Q: What is the target, and where does the binder sit on it?

A: It is flavodoxin from Clostridia, a small electron-transfer protein. The site is made almost entirely of loops. Nothing here has been tested in an assay: the structures and all effects on binding are a model's predictions.

Q: These are the starting sequences.

Target: MKKVSIIYWSNGGNVEIMANAIAEGASIGDVEVETKNVADSSLEDVLNSDAVAFGSPAMINDEIEEIDMKPFIESLKGIDINNKPLVLFGSCGWRETTFIDKWQEQMKEFGFNVIGKIVVRDSVEKKDIQRSKELGKLLAQV

Binder: NEEVARVRREYDKFKSDFLQNIAKRAEAYKRSGDPRGDEVIAKMYKQLEIAEREYREKLERLLQ

In silico complex, binder last:
Amino acid sequence: MKKVSIIYWSNGGNVEIMANAIAEGASIGDVEVETKNVADSSLEDVLNSDAVAFGSPAMINDEIEEIDMKPFIESLKGIDINNKPLVLFGSCGWRETTFIDKWQEQMKEFGFNVIGKIVVRDSVEKKDIQRSKELGKLLAQV
Amino acid sequence: NEEVARVRREYDKFKSDFLQNIAKRAEAYKRSGDPRGDEVIAKMYKQLEIAEREYREKLERLLQ
Repeated sequence: MKKVSIIYWSNGGNVEIMANAIAEGASIGDVEVETKNVADSSLEDVLNSDAVAFGSPAMINDEIEEIDMKPFIESLKGIDINNKPLVLFGSCGWRETTFIDKWQEQMKEFGFNVIGKIVVRDSVEKKDIQRSKELGKLLAQV
Repeated sequence: NEEVARVRREYDKFKSDFLQNIAKRAEAYKRSGDPRGDEVIAKMYKQLEIAEREYREKLERLLQ
């Protein structure tokens, strides 16, 4: 059975909404889908999944969340990722969208196959939910 | 202007949500007795301080 894990940090709920939409899109066929706040996640959630999604809002210095998400991501450095498919998602609110591009480059350096990304600026709209579901479907079909 | 209004609104929402997250996390640490609690809460307040500085700098640029 294919397993997809969606691991995120959310401030005001936008990233959580996107995580749930990705999970819904990945819930096709015989796919096991798990959605977890990063604080409840572990390295095994990544290693035991066939595909993963990581989510965070833009925080200080236009980087991912520093207290929970960043240490989790750093713990993956040096692990044999073996081109595991990855989707990145996030929100920027009043900040800039560029944090997601920096995060994508970091994940490529760690050995992930980044197959998609999405950033919402303000509120999550219907189009963002639809696109998030499409990214979930991509994760399920790898 | 519309961009200034949007940035003010989005920062206000961010700050309100972040303060709620601080409060929830502080209460959880108090309940559990986790010894890391004071350090983490202090970090969160520092992050809010930095975010406010970044916000004010962005507003200043938009209002020029």

How do they meet?

A: The binder, a 64-residue minibinder, uses two helices. The first runs past the target's Asn11, Met59, Trp94 and Asp122. The second faces the target's Ile60, Glu66, Ile67 and Arg95, and also meets Trp94. Each round mutates the best design so far and is compared with it.

Q: What happens when the first round changes the binder's phenylalanine 14 to tryptophan?

A: The variant is a better predicted binder, and Trp14 is carried forward. Like phenylalanine, it lies against the target's Met59 and Trp94 from the first helix, with a backbone hydrogen bond to Asn11. The larger ring probably covers these hydrophobic neighbours more fully. The binder's Lys43 also comes into contact with the target's Glu66.

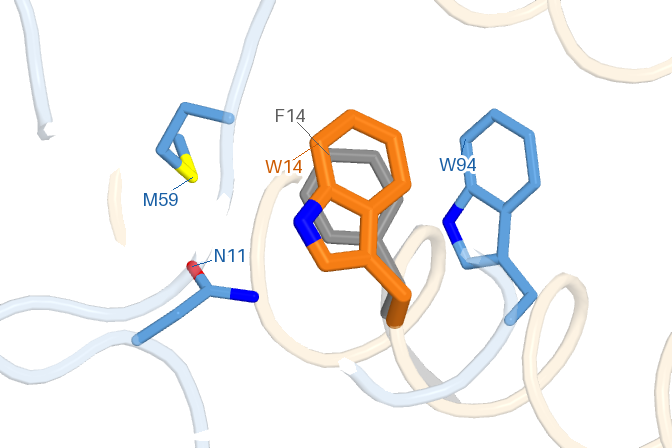
Phenylalanine 14 to tryptophan beside the target's Asn11, Met59 and Trp94, with the old side chain gray, the new one orange and target residues blue. Dashes in these pictures mark polar contacts in a single prediction; the text counts only contacts that most of the models share.

Q: And glutamate 54 to arginine, in the second helix?

A: Predicted binding is far weaker, so glutamate stays. It forms a salt bridge with the target's Arg95, hydrogen-bonds to the backbone of Asn61 and touches Trp94. The variant cannot be placed reliably on the target. A likely cause is that the mutation puts a positive charge next to the positive Arg95.

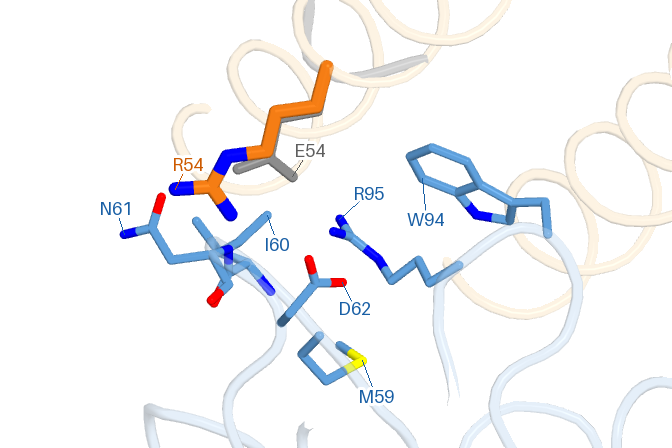
Glutamate 54 to arginine, overlaid on the earlier pose, near the target's Asn61, Trp94 and Arg95.

Q: How does valine 7 to leucine fare?

A: It ranks lower and is dropped. Val7, in the first helix, only grazes the target's Trp94, whereas leucine rests against it. However, the binder's Arg6 loses its hydrogen bond to the target's Gly93 backbone and its close fit against Asp122. The extra bulk may nudge this end of the helix out of place.

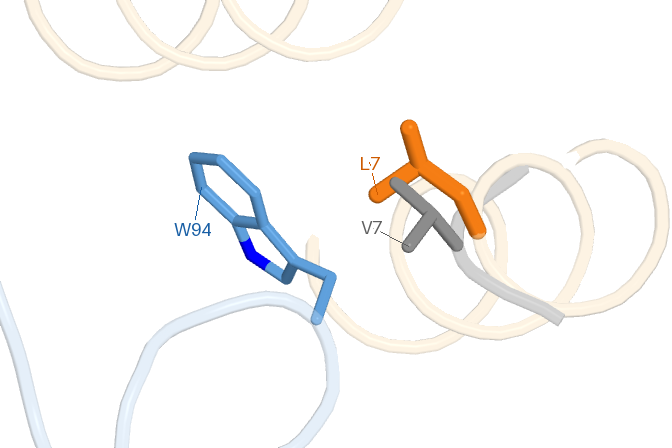
Valine 7 to leucine beside the target's Trp94.

Q: What about arginine 25 to leucine?

A: That is predicted to impair binding severely, and arginine is retained. From the far end of the first helix, Arg25 forms a salt bridge with the target's Asp68. Leucine has no charge to offer, and the variant has no dependable modelled position, which suggests that this ion pair helps hold the binder in place.

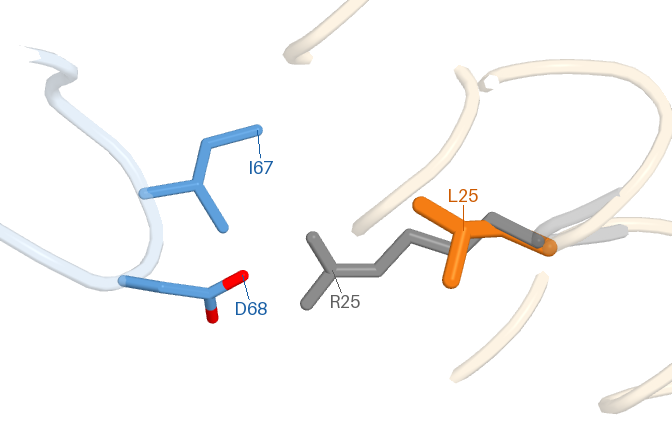
Arginine 25 to leucine, overlaid on the earlier pose, near the target's Ile67 and Asp68.

Q: What does glutamate 54 to aspartate do?

A: It ranks far lower and is discarded. Aspartate keeps the salt bridge with the target's Arg95 but, being one carbon shorter, loses the hydrogen bond to the Asn61 backbone and the contact with Trp94. The binder's Lys43 also leaves the target's Glu66. Position 54 seems to need reach as well as negative charge.

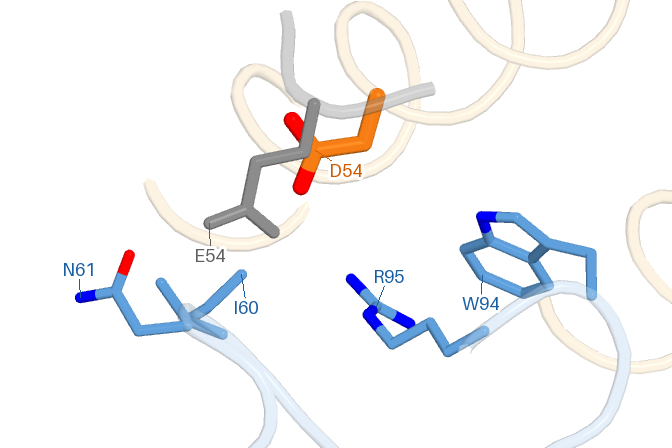
Glutamate 54 to aspartate among the target's Ile60, Asn61, Trp94 and Arg95.

Q: Next come aspartate 17 to asparagine, glutamine 47 to glutamate and glutamate 54 to leucine, together. What is the result?

A: The variant is a much poorer predicted binder, and none of these is kept. Beforehand, the binder's Asp17 touches the target's Asn11 and Gly12, while its Gln47 meets Ile60 and Ile67 and hydrogen-bonds to Glu66. Afterwards the model finds no convincing arrangement. Leu54 cannot pair with the target's Arg95, and Glu47 might repel the target's Glu66, but the blame cannot be divided.

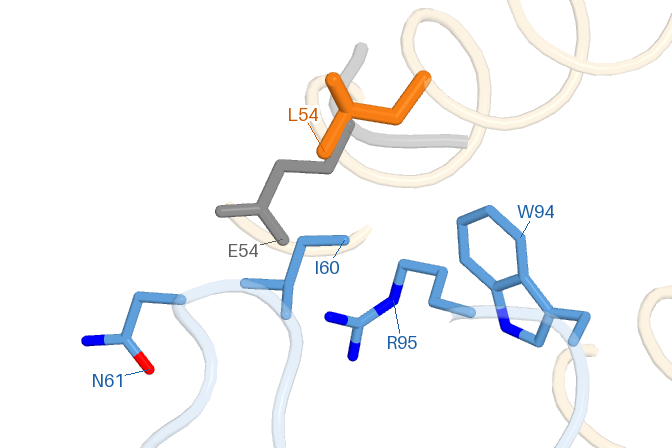
Glutamate 54 to leucine near the target's Ile60, Asn61, Trp94 and Arg95.

Q: And glutamine 47 to tyrosine?

A: It is expected to reduce affinity sharply, so glutamine remains. From the second helix, tyrosine touches the target's Met59, Ile60 and Glu66 and hydrogen-bonds to the Ile60 backbone. Yet glutamine's hydrogen bond to Glu66 and contact with Ile67 disappear. The binder's Val40 also leaves the target's Ile67, and its Lys43 loses a salt bridge with Glu66. The big ring may prop this stretch of helix away from the loop.

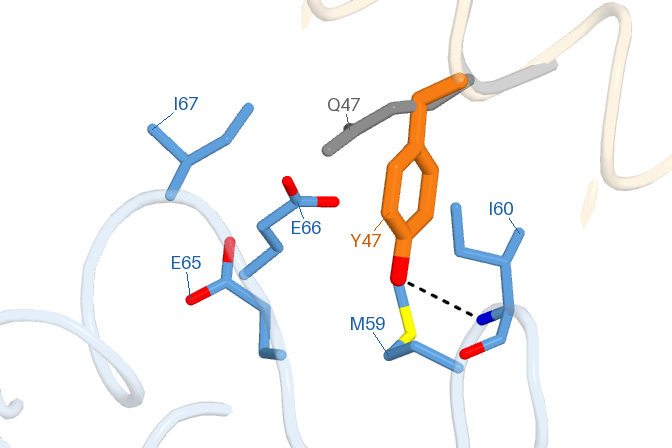
Glutamine 47 to tyrosine among the target's Met59, Ile60, Glu66 and Ile67.

Q: How about tyrosine 11 to isoleucine?

A: Predicted binding is much weaker, and the mutation is set aside. The binder's Tyr11, in the first helix, lies against the target's Trp94. With isoleucine, the binder's placement becomes uncertain. Both residues can make hydrophobic contacts, so the ring's length and flat face are probably what matter.

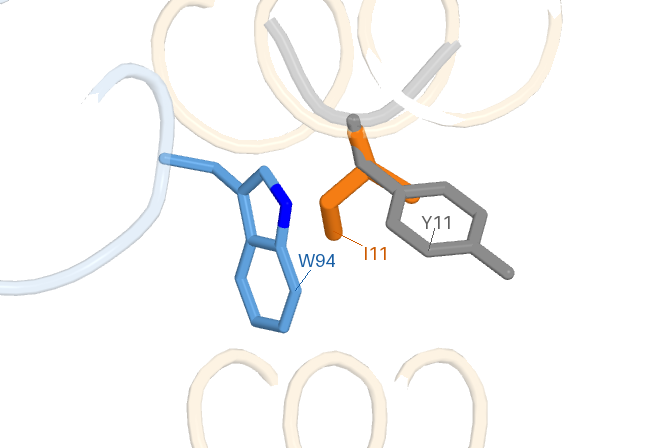
Tyrosine 11 to isoleucine, overlaid on the earlier pose, beside the target's Trp94.

Q: What comes of glutamate 10 to aspartate?

A: It ranks lower, so Glu10 stays. This first-helix residue touches the target's Gly93, Trp94 and Asp122, despite sharing Asp122's charge. Aspartate keeps the unfavorable charge but no longer fits against Asp122. The binder's Arg6 also loses its hydrogen bond to the target's Gly93 and its close contact with Asp122. A shorter side chain may fill this space less well.

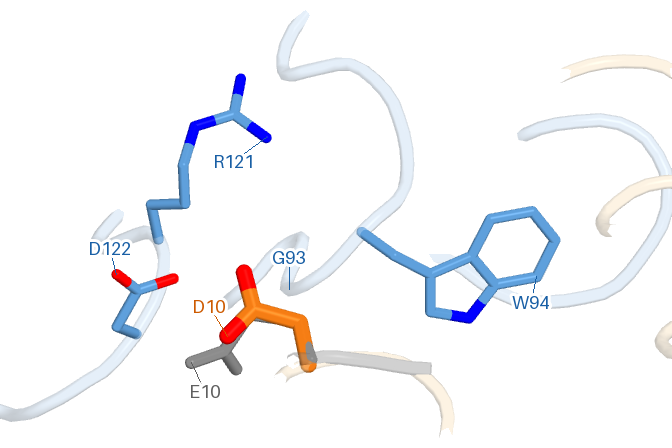
Glutamate 10 to aspartate near the target's Gly93, Trp94, Arg121 and Asp122.

Q: And alanine 51 to serine?

A: This is predicted to improve binding, and Ser51 joins Trp14 in the best design so far. Alanine, in the second helix, only brushes the target's Ile60, Trp94 and Arg95. Serine adds a hydrogen bond to Arg95 with little extra bulk, which plausibly explains the gain. The binder's Phe18 also picks up a contact with the target's Trp9 and a backbone hydrogen bond to Asn11, although its Lys43 lets go of Glu66.

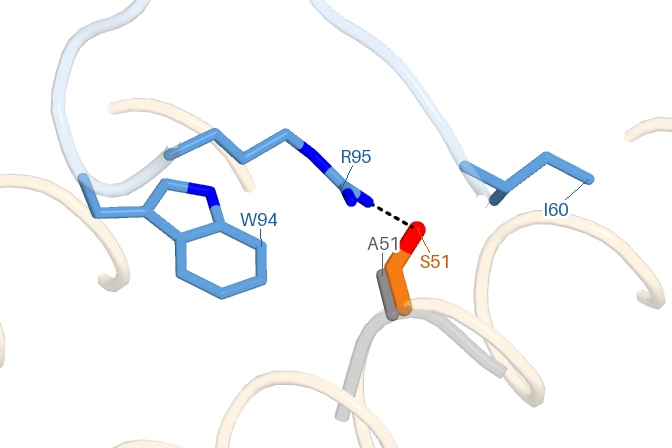
Alanine 51 to serine beside the target's Ile60, Trp94 and Arg95.

Q: What follows from serine 51 to threonine?

A: The variant is a poorer predicted binder, so serine is kept. Threonine also has a hydroxyl, but it leans on the target's Trp94 and drops the hydrogen bond to Arg95. The binder's Val7 and Lys58 gain contact with Trp94 while its Trp14 loses it, and its Phe18 loses the bond to the target's Asn11. The added methyl group seems to disturb a tight fit.

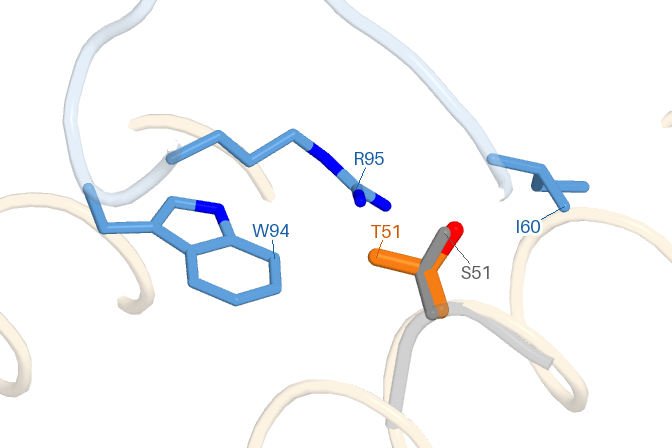
Serine 51 to threonine beside the target's Ile60, Trp94 and Arg95.

Q: What about combining lysine 43 to valine, serine 51 to aspartate and glutamate 54 to lysine?

A: The combination ranks far lower and is abandoned. In the best design so far, Lys43 skims the target's Ile67, while Ser51 and Glu54 both engage the target's Arg95. The variant yields no trustworthy complex. Lys54 repeats the charge reversal seen with arginine, making it a suspect, but the other mutations could contribute.

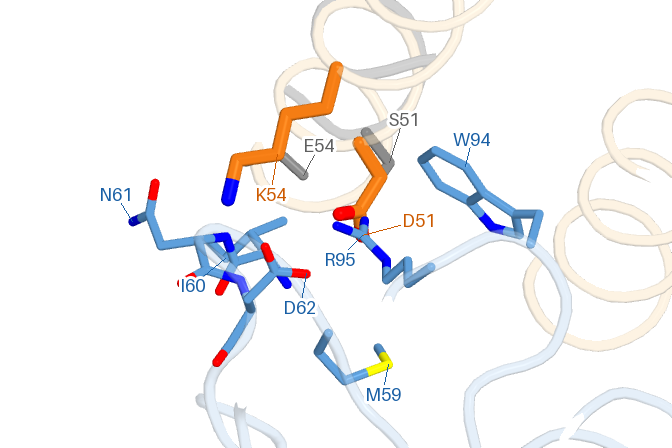
Glutamate 54 to lysine and serine 51 to aspartate, overlaid on the earlier pose, near the target's Ile60, Asn61, Trp94 and Arg95.

Q: How does tyrosine 11 to glutamate do?

A: It is expected to reduce affinity and is not adopted. Glutamate hydrogen-bonds to the target's Trp94 where tyrosine lay against it. The binder's Glu10 and Trp14 both lose contact with Trp94, though Val7 and Lys58 gain it, and Arg6 loses its bond to the target's Gly93. A polar link appears to be a poor substitute for the ring.

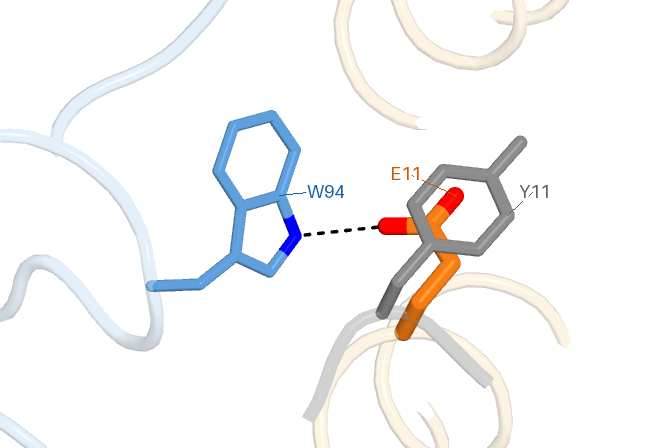
Tyrosine 11 to glutamate beside the target's Trp94.

Q: And glutamate 10 to methionine?

A: Predicted binding is about the same, so the design keeps glutamate. Methionine touches the same target residues, Gly93, Trp94 and Asp122, without the like-charge pairing. Taken with the aspartate result, this suggests that length matters more than charge here.

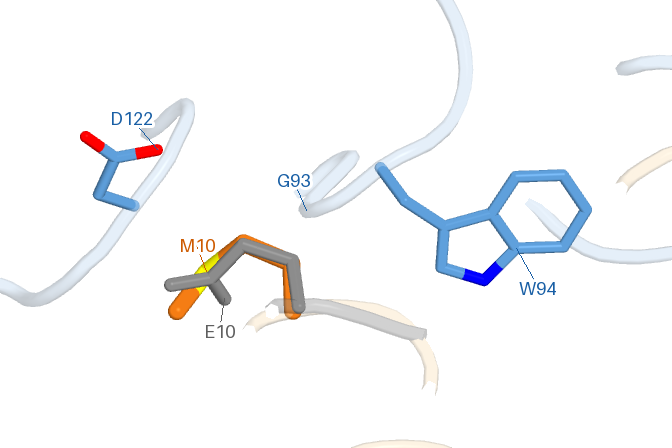
Glutamate 10 to methionine near the target's Gly93, Trp94 and Asp122.

Q: What happens with phenylalanine 18 to tyrosine, aspartate 34 to glutamate and glutamine 47 to isoleucine together?

A: They are expected to enhance affinity, and all are carried forward. Tyr18 preserves phenylalanine's contacts with the target's Trp9, Asn11 and Met59. The binder's residue 34, in a loop, has no lasting contact with the target in either form. Gln47 by this stage touches only the target's Ile67, whereas Ile47 meets Ile60, Glu66 and Ile67, and the binder's Lys43 settles against Ile67 too. A compact hydrophobic residue should suit those isoleucines, but no mutation here can be credited alone.

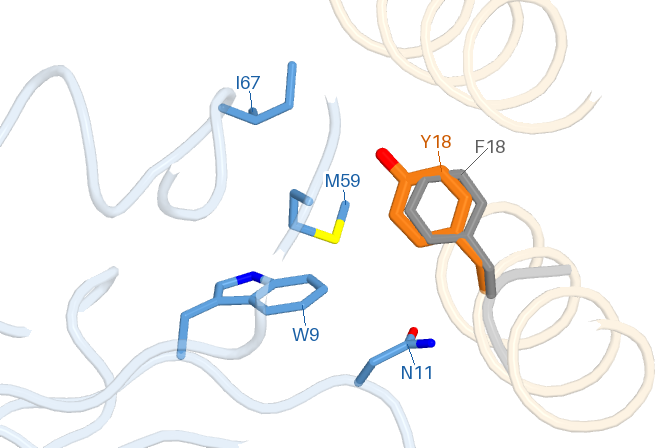
Phenylalanine 18 to tyrosine with the target's Trp9, Asn11, Met59 and Ile67.

Q: What does aspartate 17 to asparagine do by itself?

A: It ranks about level, and aspartate stays. Both side chains touch the target's Asn11 and Gly12 from the first helix, so the charge seems dispensable. The binder's Arg6 and Ile47 loosen against the target's Asp122 and Ile60, respectively, at no evident cost.

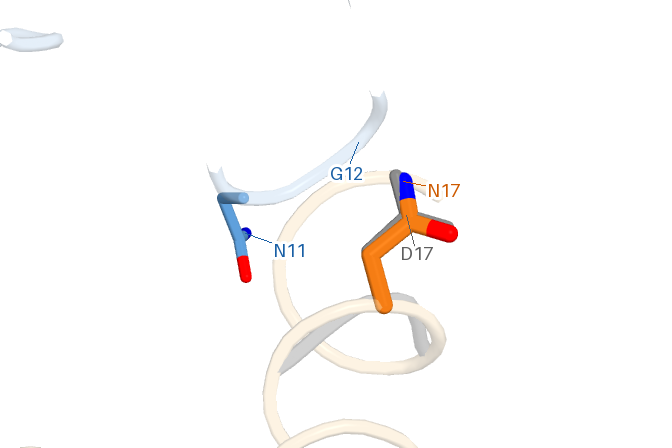
Aspartate 17 to asparagine beside the target's Asn11 and Gly12.

Q: And lysine 58 to asparagine?

A: Predicted binding is essentially unchanged, and lysine is retained. From late in the second helix, both hydrogen-bond to the backbone of the target's Trp94. Asparagine gives up a salt bridge with the target's Glu96 but also removes a positive charge near its Arg121, and these effects may cancel.

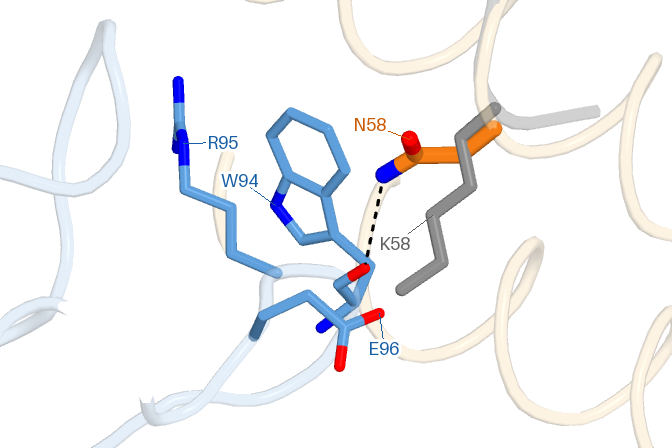
Lysine 58 to asparagine near the target's Trp94, Arg95 and Glu96.

Q: What does tyrosine 11 to glutamate do in the present design?

A: It is a far poorer predicted binder, so Tyr11 remains. This time glutamate makes no steady contact with the target. The binder's Glu10 and Trp14 again come away from the target's Trp94, and its Ile47 leaves Glu66. The tyrosine ring may help keep its neighbours seated, and the cost of replacing it seems to depend on the surrounding sequence.

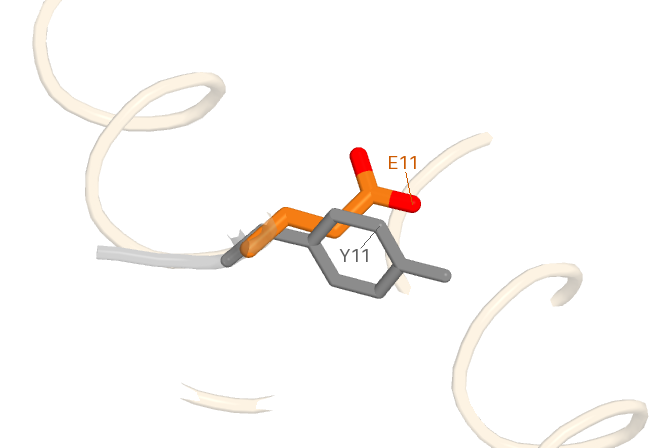
Tyrosine 11 to glutamate, with the old binder overlaid on the new pose and no target residue near enough to be drawn.

Q: Which design is best overall?

A: The one with Trp14, Tyr18, Glu34, Ile47 and Ser51. It ranks far higher than the starting design, and its interface is predicted with confidence.

Final binder: NEEVARVRREYDKWKSDYLQNIAKRAEAYKRSGEPRGDEVIAKMYKILEISEREYREKLERLLQ

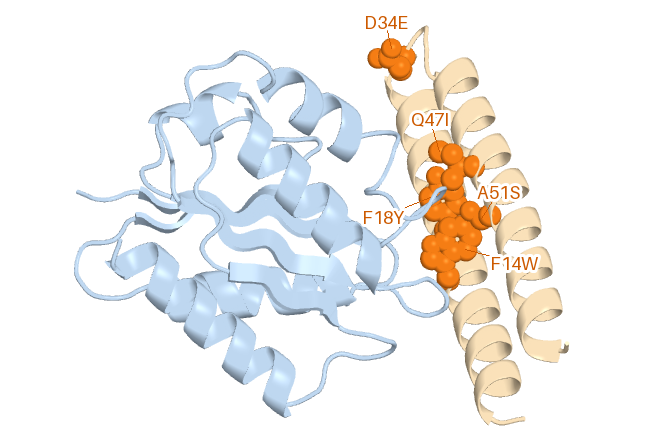
The final complex, with the target pale blue, the binder pale orange and side chains that differ from the start as orange spheres.

Q: So what does this target want from a binder?

A: The predictions favor aromatic rings along the first helix: Tyr11 against the target's Trp94, Trp14 across its Met59 and Trp94, and a ring at 18 by its Trp9 and Asn11. They also favor Arg25 opposite the target's Asp68, and a full-length Glu54 with a small Ser51 at the target's Arg95. Isoleucine at 47 suits the target's Ile60 and Ile67, though it appears only in combination.

The binder's position 10 accepts glutamate or methionine, and positions 17 and 58 tolerate asparagine. The predictions argue against shortening 10 or 54, reversing the charge at 54, removing it at 25, or giving up the ring at 11. They also disfavor added bulk in the form of Leu7, Tyr47 or Thr51, each of which gains a contact while its neighbours lose others.